A minibinder against a DUF6933 domain-containing protein

The target was a DUF6933 domain-containing protein from Oscillospiraceae: MQLGLTIPLMKHLKINKLPYGAELHRRFCWDLHCIRLHNHSSLLAVHCETRYMFVLYGMSRAQWNRLPEVFLEGLITSLSNAGLEKKLITSYLQAAGEIELTKTHGRREVAFLNRAWDDVTALDYCIDKEQQSQPLIEQSINNMICNCVGYEGYGEPLVRFWRSLNEDSTL

The starting design was a helical minibinder of 65 residues: SNNSPEGKRMLEEIVDLKLELARRARESGTPESIGHSAAAWSILKAVLAGKMEMRDAIKALKALL

Structure prediction before any mutation:
Amino acid sequence: MQLGLTIPLMKHLKINKLPYGAELHRRFCWDLHCIRLHNHSSLLAVHCETRYMFVLYGMSRAQWNRLPEVFLEGLITSLSNAGLEKKLITSYLQAAGEIELTKTHGRREVAFLNRAWDDVTALDYCIDKEQQSQPLIEQSINNMICNCVGYEGYGEPLVRFWRSLNEDSTL
Amino acid sequence: SNNSPEGKRMLEEIVDLKLELARRARESGTPESIGHSAAAWSILKAVLAGKMEMRDAIKALKALL
């Protein structure tokens, strides 16, 4: 699994450089950004194939220092809250394999990050400050019809993510 | 084979044990519980990298409960 970090997120983590990822199906690629929500540093994660997104509100410095672990727990929580079966989630993690930090996956994928950031900002009033996981925001954004330039076809990010996992015969 | 029905069940158990140990560390906050959660993460990483057998991972994780 490749976790593409934006330049601002790399600076936030005090990482000077990262490699470009090796060739990997975009199903196994995510781009990550640090955003501020109610004056708290928060994780924004966007799937490079489908634009499926999740947010972790109010990341601690200790959590930023353990970003791969925190990302994986957040992903499991987000997909579980979206109604994906545990067997499908764990099969995805197995197929995705070792977690690597890379540069972001391209201009198209960065545009998905920027759009997801705009969508979260528009729903700022829906943030539950008592938890890091934001299932209401994720449900709203991941069940919207998306027609982003450079993607093949229309669809809700959650439906596209689910279809992508079911189209992989190894899952 | 890790892609078998048995391999998939073992990975589900490994993920459940890792999440449980992380939950205990958050609730208790003791140095021991934090250390067990860090060990559980290292075990899960090794399994996902194909560097650890799933049966050995389950045994090691259960010893941390």
């Amino acid at each position: 699994m490749q976790l593409g970090l934006t330049i601002p997120l790399m600076k936030h983590l005090k990482i000077n450089k990262l490699p470009y990822g090796a060739e990997l199906h975009r199903r196994f690629c995510w781009d990550l950004h640090c955003i501020r929500l109610h004056n708290h540093s928060s994780l924004l994660a966007v799937h490079c194939e489908t634009r499926y997104m999740f947010v972790l509100y109010g990341m601690s410095r200790a959590q930023w220092n353990r970003l791969p672990e925190v990302f994986l727990e957040g992903l499991i929580t987000s997909l579980s809250n979206a109604g994906l079966e545990k067997k499908l989630i764990t099969s995805y993690l197995q197929a995705a394999g070792e977690i690597e930090l890379t540069k972001t996956h391209g201009r198209r994928e960065v545009a998905f990050l920027n759009r997801a950031w705009d969508d979260v900002t528009a729903l700022d009033y829906c943030i539950d400050k008592e938890q890091q996981s934001q299932p209401l925001i994720e449900q709203s954004i991941n069940n919207m019809i998306c027609n982003c330039v450079g993607y093949e076809g229309y669809g809700e990010p959650l439906v596209r993510f689910w279809r992508s996992l079911n189209e992989d015969s190894t899952l | 084979s890790n892609n078998s029905p048995e391999g998939k069940r073992m990975l589900e158990e490994i993920v459940d044990l890792k999440l449980e140990l992380a939950r205990r560390a958050r609730e208790s906050g003791t140095p021991e519980s934090i250390g067990h959660s860090a060990a559980a993460w290292s075990i899960l990483k090794a399994v996902l990298a194909g560097k650890m057998e799933m049966r050995d991972a389950i045994k090691a994780l259960k010893a941390l409960l």

The site on the target was mostly helical. It combined nonpolar residues (Pro68, Leu72, Ile76, Leu93) with acidic ones (Glu69, Glu73, Glu98), basic ones (Arg66, Lys86, Lys87) and a neutral polar patch (Thr90, Ser91, Gln94). The binder faced it with its first two helices. All structures and binding outcomes described here were computed rather than measured. Each round altered the working design, meaning the best one so far, and changes were carried forward only if the variant ranked higher.

In round 1, W41F ranked lower than the starting design. Trp41, on the binder's second helix, had rested against the target's Pro68, Glu69 and Leu72. The smaller phenylalanine ring may have covered too little of that surface in this setting, but the variant could not be placed reliably on the target.

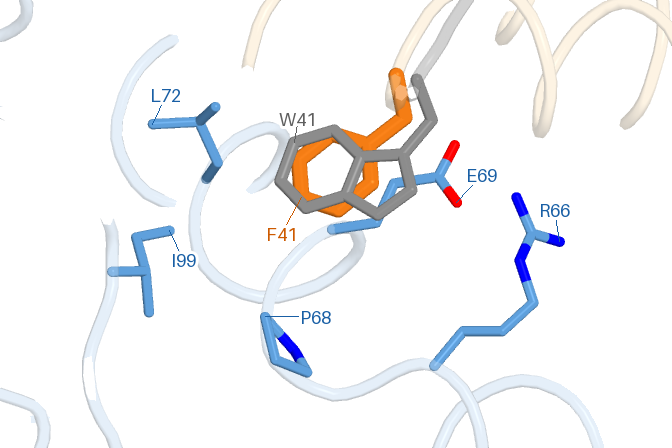
W41F is shown with the old side chain gray, the new one orange, and target residues including Pro68, Glu69 and Leu72 blue. The close-ups each come from a single predicted structure, whose polar contacts are dashed; the text goes by what most predictions agree on, which may be fewer bonds.

Round 2 tried N2D+L48D, and predicted binding was weaker. The binder's Asn2, in a loop, had only grazed the target's Gln94, whereas Leu48, on the second helix, lay against the target's Leu93 and shared a backbone hydrogen bond with Glu98. No dependable complex emerged. A carboxylate beside Leu93 was a plausible cause, although the two changes were not separated.

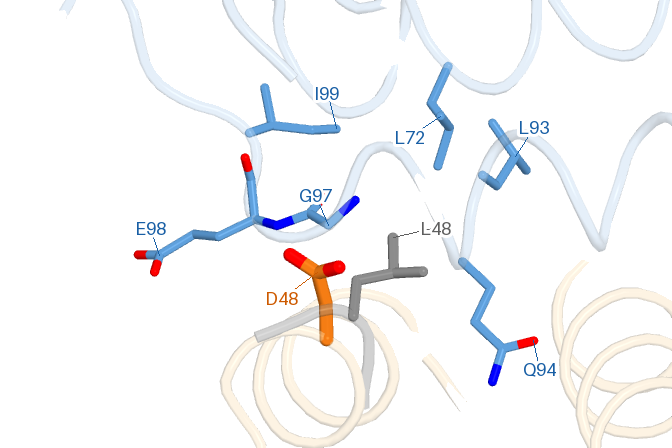
L48D is overlaid on the earlier design's pose, near the target's Leu72, Leu93 and Glu98.

L48I, in round 3, also gave a poorer predicted binder. Isoleucine is as nonpolar as leucine but branches closer to the backbone. The binding mode became uncertain, which suggested that the fit against the target's Leu93 and Glu98 depended on shape as well as hydrophobicity.

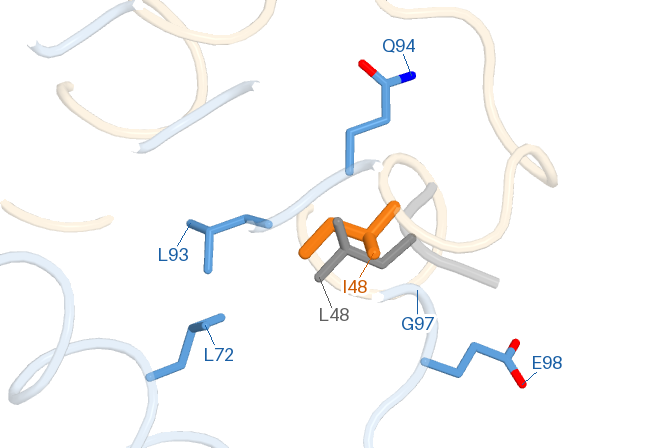
L48I is shown beside the target's Leu72, Leu93 and Glu98.

In round 4, K8L+A49Q was disfavored by the calculation. Lys8, on the binder's first helix, had brushed the target's Ser91 and Leu171, and Ala49, on the second, had touched Glu98. With no trustworthy model of the new complex, the loss could not be assigned to either change.

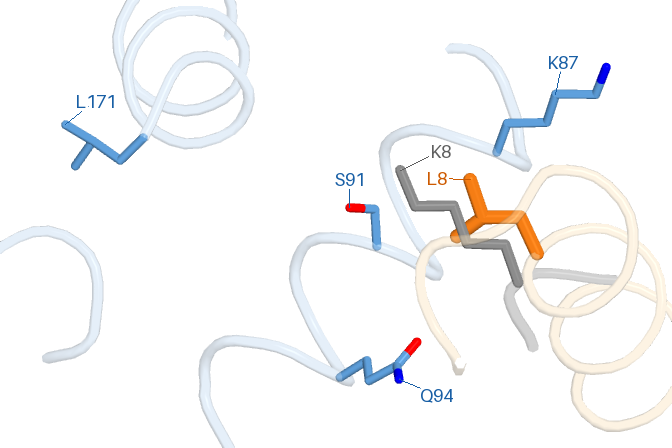
K8L is shown among the target's Lys87, Ser91, Gln94 and Leu171.

Round 5 brought L11V+E12K, which ranked lower. On the binder's first helix, Leu11 had met the target's Thr90 and Gln94, while Glu12 lay against Lys87 and Thr90 and hydrogen-bonded to the Lys87 backbone. The variant's placement was unresolved. A shorter side chain at 11 or a positive charge near the target's lysines could each have contributed.

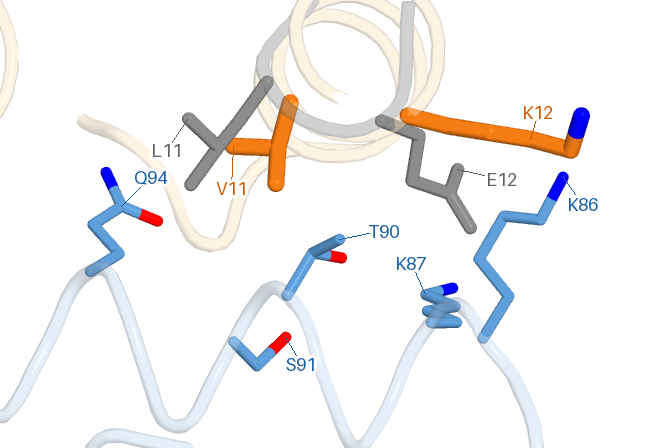
L11V+E12K is overlaid on the earlier pose, near the target's Lys86, Lys87, Thr90 and Gln94.

With K8H in round 6, predicted binding was far stronger. Where lysine had made only glancing contact, histidine settled against the target's Lys87 and Ser91. Its compact, mostly neutral ring probably suited this polar patch better than a flexible cation next to Lys87. The binder's Glu12 lost its packing against Lys87, and its Lys18 lost that against Glu73. K8H entered the working design.

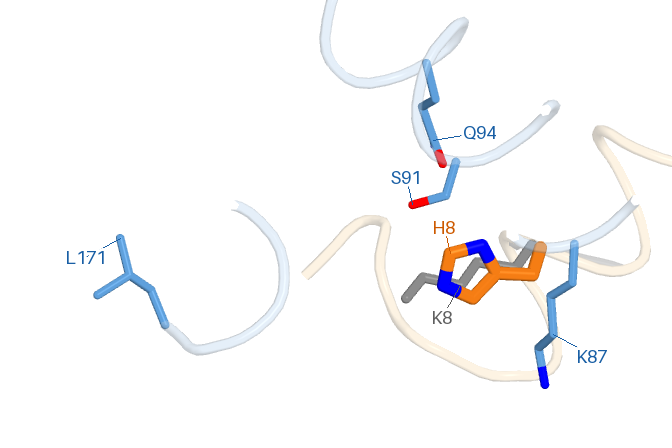
K8H is shown with the target's Lys87, Ser91, Gln94 and Leu171.

In round 7, V15H ranked far below the new working design. Val15, on the binder's first helix, had contacted the target's Thr90. A larger, more polar ring may have fitted badly near Ile76 and Leu93, though no reliable structure was available to show it.

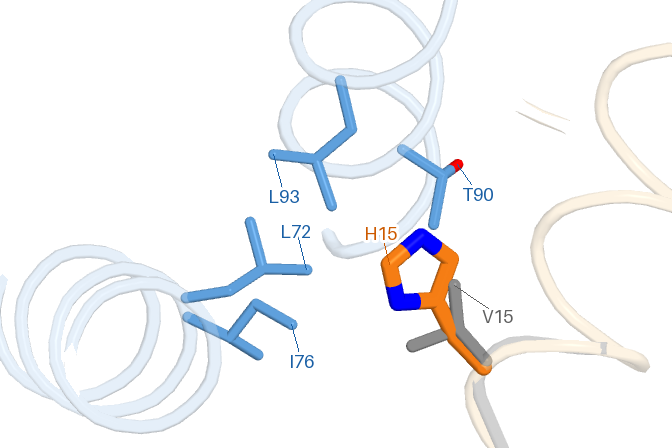
V15H is overlaid on the earlier pose, among the target's Leu72, Ile76, Thr90 and Leu93.

R24Q+W41F made a much poorer predicted binder in round 8, with no well-defined binding mode. Arg24, on the binder's first helix, had made no lasting contact with the target. Suspicion therefore fell on removing the tryptophan from Pro68, Glu69 and Leu72, although an indirect effect of R24Q remained possible.

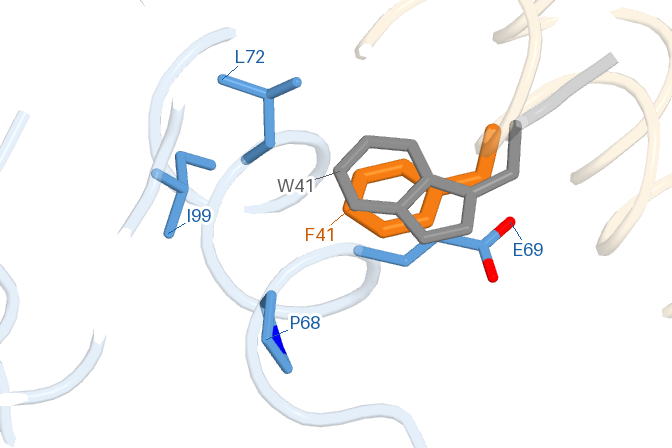
W41F is shown beside the target's Pro68, Glu69, Leu72 and Ile99.

Round 9 tested W41F+A46D, which the calculation strongly disfavored. The binder's Ala46 had not consistently touched the target, and the variant could not be positioned with confidence. Aspartate is a poor helix former and may have unsettled the second helix, compounding the loss of the large ring at 41.

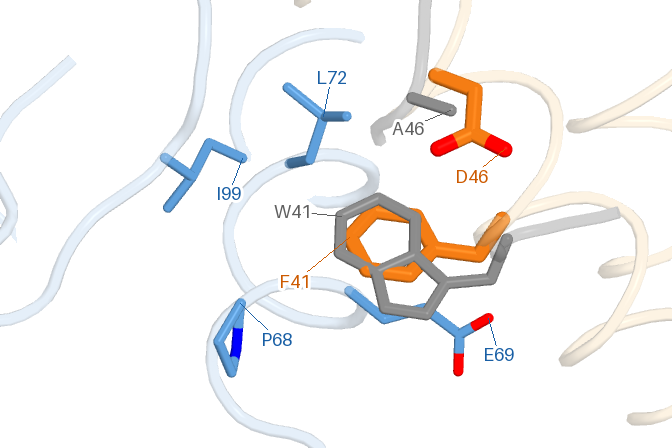
W41F+A46D is shown with the target's Pro68, Glu69, Leu72 and Ile99.

In round 10, R26E+A49V ranked far lower. Arg26, on the binder's first helix, had formed a salt bridge with the target's Glu73, so glutamate would set like charges together. Valine might also have crowded Glu98, where the binder's Ala49 had fitted. The predicted complex was too uncertain to distinguish these explanations.

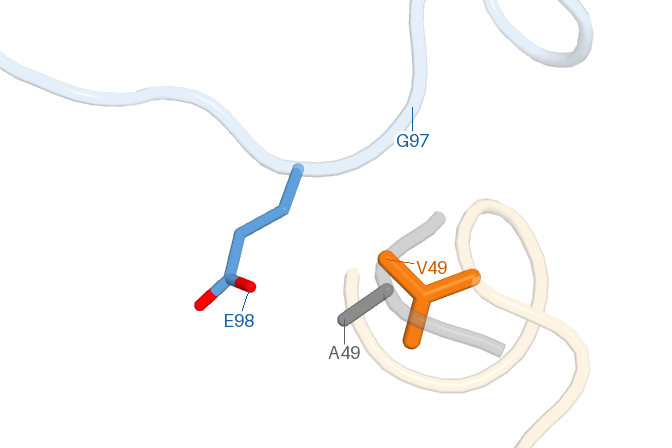
A49V is shown next to the target's Gly97 and Glu98.

A22H, in round 11, left predicted binding much weaker. Ala22, on the binder's first helix, had just reached the target's Glu73. No convincing arrangement was found for the variant, perhaps because a gap that held a methyl group could not take a ring.

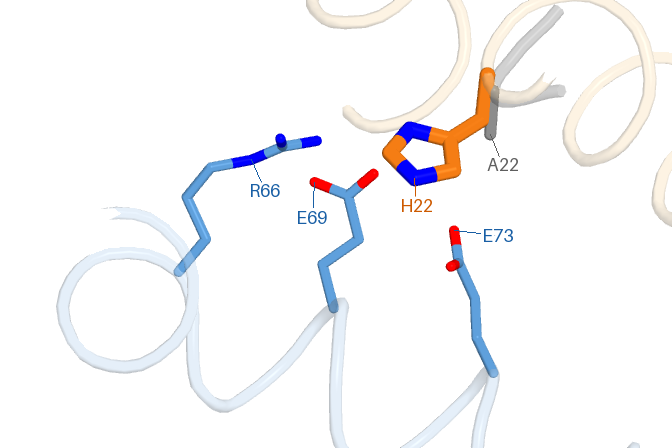
A22H is shown near the target's Arg66, Glu69 and Glu73.

Round 12 introduced D16T+A22L, and it too ranked far lower, without a settled orientation on the target. Threonine could not keep the salt bridge from the binder's first-helix Asp16 to the target's Lys86, and leucine again added bulk at 22. Either could have accounted for the decline.

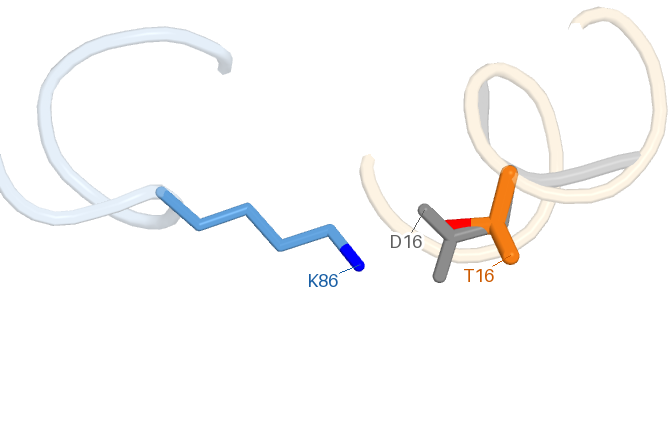
D16T is overlaid on the earlier pose, beside the target's Lys86.

In round 13, K18A+W41F was strongly favored by the calculation. Lys18, on the binder's first helix, had formed salt bridges with the target's Glu69 and Glu73, whereas alanine made no steady contact. Phe41 kept the tryptophan's contacts with Glu69 and Leu72 but exchanged Pro68 for Glu73. The binder's Val15 and Leu19 left Thr90 and Glu73, respectively, for the nonpolar Ile76. Its Ala38 backbone gained a hydrogen bond to the target's Arg66, while its Glu12 lost the one to Lys87.

Removing the long lysine may have let the smaller ring and the first helix settle into better hydrophobic contact, outweighing the lost salt bridges. Every W41F variant that retained Lys18 had ranked lower, but K18A was never tested alone, so the gain belonged to the pair. Both changes joined K8H in the working design.

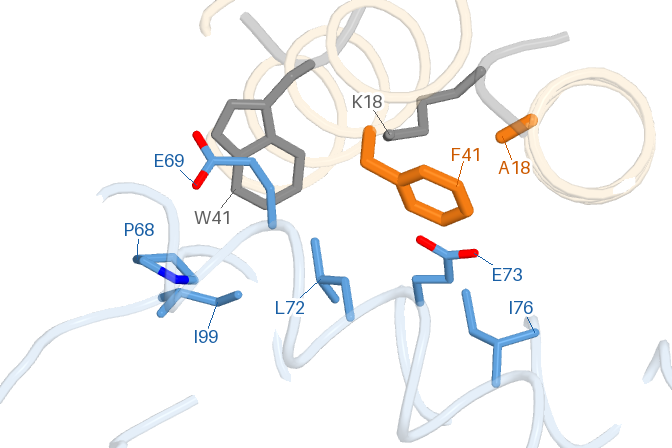
K18A+W41F is shown with the target's Glu69, Leu72, Glu73 and Ile76.

F41K, in round 14, produced a far poorer predicted binder. Lysine might have seemed a match for the target's Glu69 and Glu73, but the phenyl ring had also covered Leu72. The variant had no credible docked position, suggesting that charge could not replace that nonpolar packing.

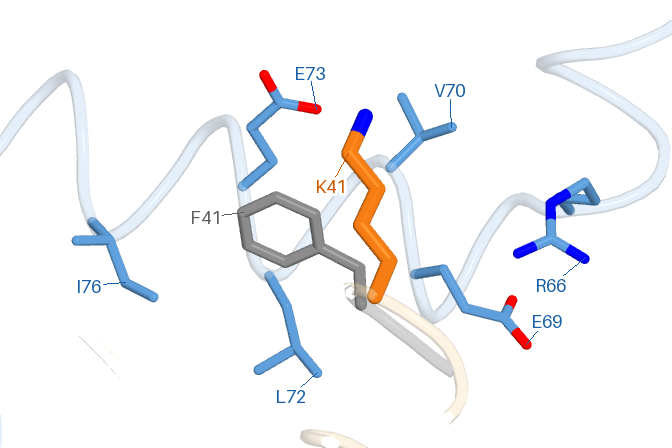
F41K is overlaid on the earlier pose, near the target's Glu69, Leu72 and Glu73.

In round 15, H8Q+R55K ranked about the same and was not kept. In the working design, the binder's His8 now lay against the target's Lys87, Thr90 and Ser91, hydrogen-bonding to the backbones of Lys87 and Ser91 and to the Ser91 side chain. Glutamine gave up the packing but bonded to the Lys87 backbone, Thr90 and Ser91, apparently serving a similar role. Position 55, on the binder's third helix, made no steady target contact with either side chain. New packing of the binder's Asn2, Val15 and Lys45 against Gln94, Thr90 and Leu72, respectively, brought no net gain.

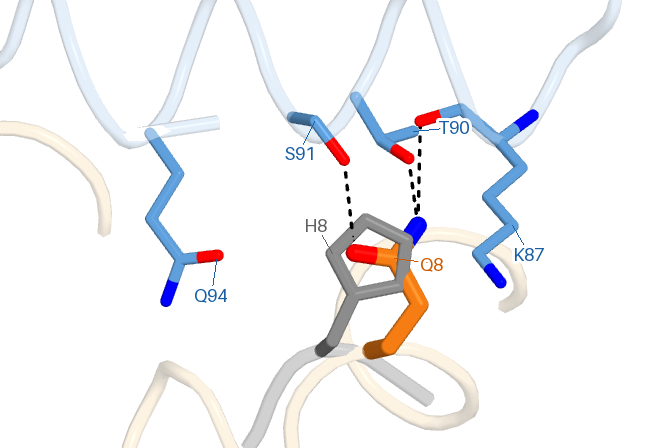
H8Q is shown among the target's Lys87, Thr90, Ser91 and Gln94.

R26K+A49Q weakened predicted binding in round 16. The binder's Lys26 kept the positive charge but not the salt bridge to the target's Glu73, possibly for want of arginine's reach. Gln49 still touched Glu98, yet the binder lost the backbone hydrogen bond from Leu48 to that residue, along with the bond from His8 to Lys87. The share of each change was unknown.

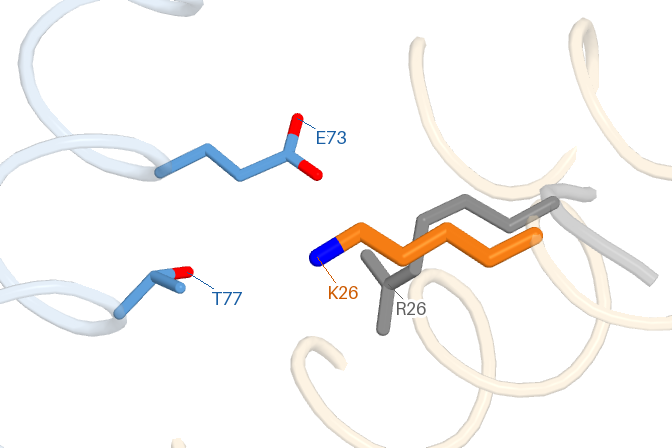
R26K is shown near the target's Glu73 and Thr77.

Round 17 tried L44E+K45M on the binder's second helix, and the variant ranked far lower. Leu44 had lightly touched the target's Leu72 and Ile76, and glutamate grazed only Leu72. Lys45 had lain against Pro68 and formed a salt bridge with Glu69, whereas methionine turned to Glu98 and Ile99. The binder's Ser37 gained hydrogen bonds to Arg66 and Glu69 and its Leu19 regained Glu73, but its Val15 left Ile76, and the bonds from His8 to Lys87 and from Ala38 to Arg66 disappeared. A charge beside the nonpolar patch, the missing salt bridge, or both may have driven this rearrangement.

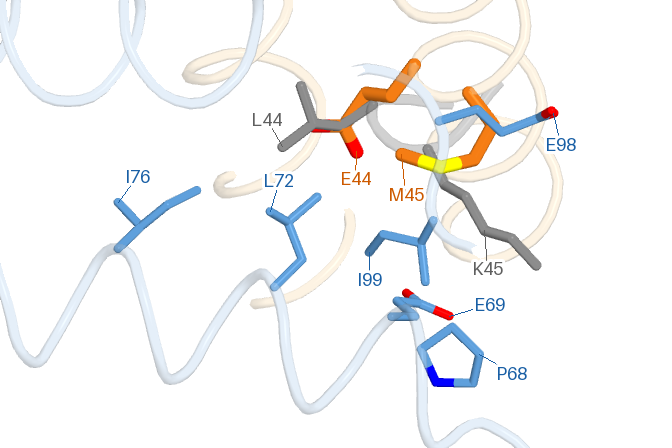
L44E+K45M is shown with the target's Glu69, Leu72, Ile76, Glu98 and Ile99.

In round 18, F41Y was strongly disfavored by the calculation. Tyrosine met the same target residues as phenylalanine, namely Glu69, Leu72 and Glu73, so the contacts did not explain the result. A cost of burying the added hydroxyl was one possibility.

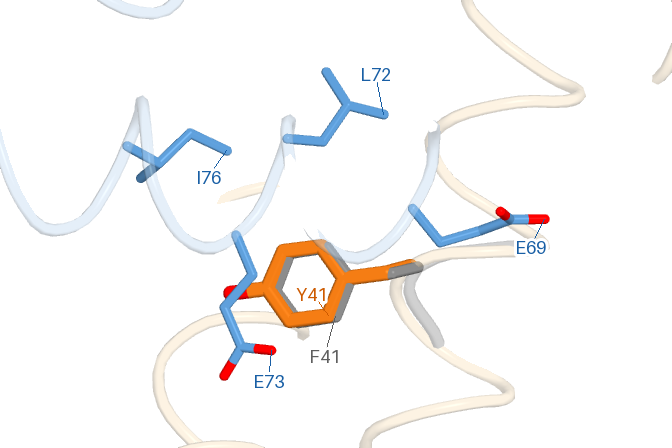
F41Y is shown beside the target's Glu69, Leu72, Glu73 and Ile76.

The best design overall carried K8H+K18A+W41F, ranked far higher than the start and had a confidently predicted interface: SNNSPEGHRMLEEIVDLALELARRARESGTPESIGHSAAAFSILKAVLAGKMEMRDAIKALKALL

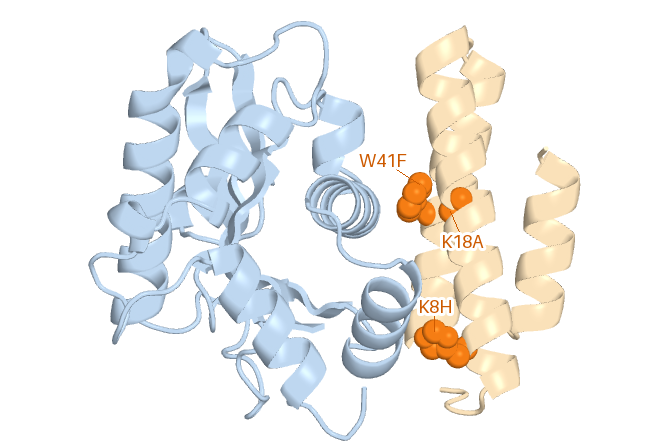
The whole final complex is shown with the target pale blue, the binder pale orange, and the side chains that differ from the start as orange spheres.

The predictions favored a binder with a closely fitted nonpolar center: Val15 and Leu19 on the target's Ile76, Phe41 on Leu72, and Leu48 on Leu72 and Leu93, with its backbone bonded to Glu98. Phenylalanine at 41 was favored only alongside alanine at 18. At the target's polar patch around Ser91, they favored a neutral hydrogen-bonding side chain at binder position 8, either histidine or apparently glutamine, with Leu11 and Glu12 resting on Thr90. Around this center, the binder's Asp16, Arg26, Lys45 and Lys51 paired with the target's Lys86, Glu73, Glu69 and Glu98, respectively.

Single changes argued against histidine at binder positions 15 and 22, lysine or tyrosine at 41, and isoleucine at 48. Paired changes argued, less decisively, against acidic side chains at 44 and 48, anything larger than alanine at 49, and giving up the salt bridges at 16, 26 and 45.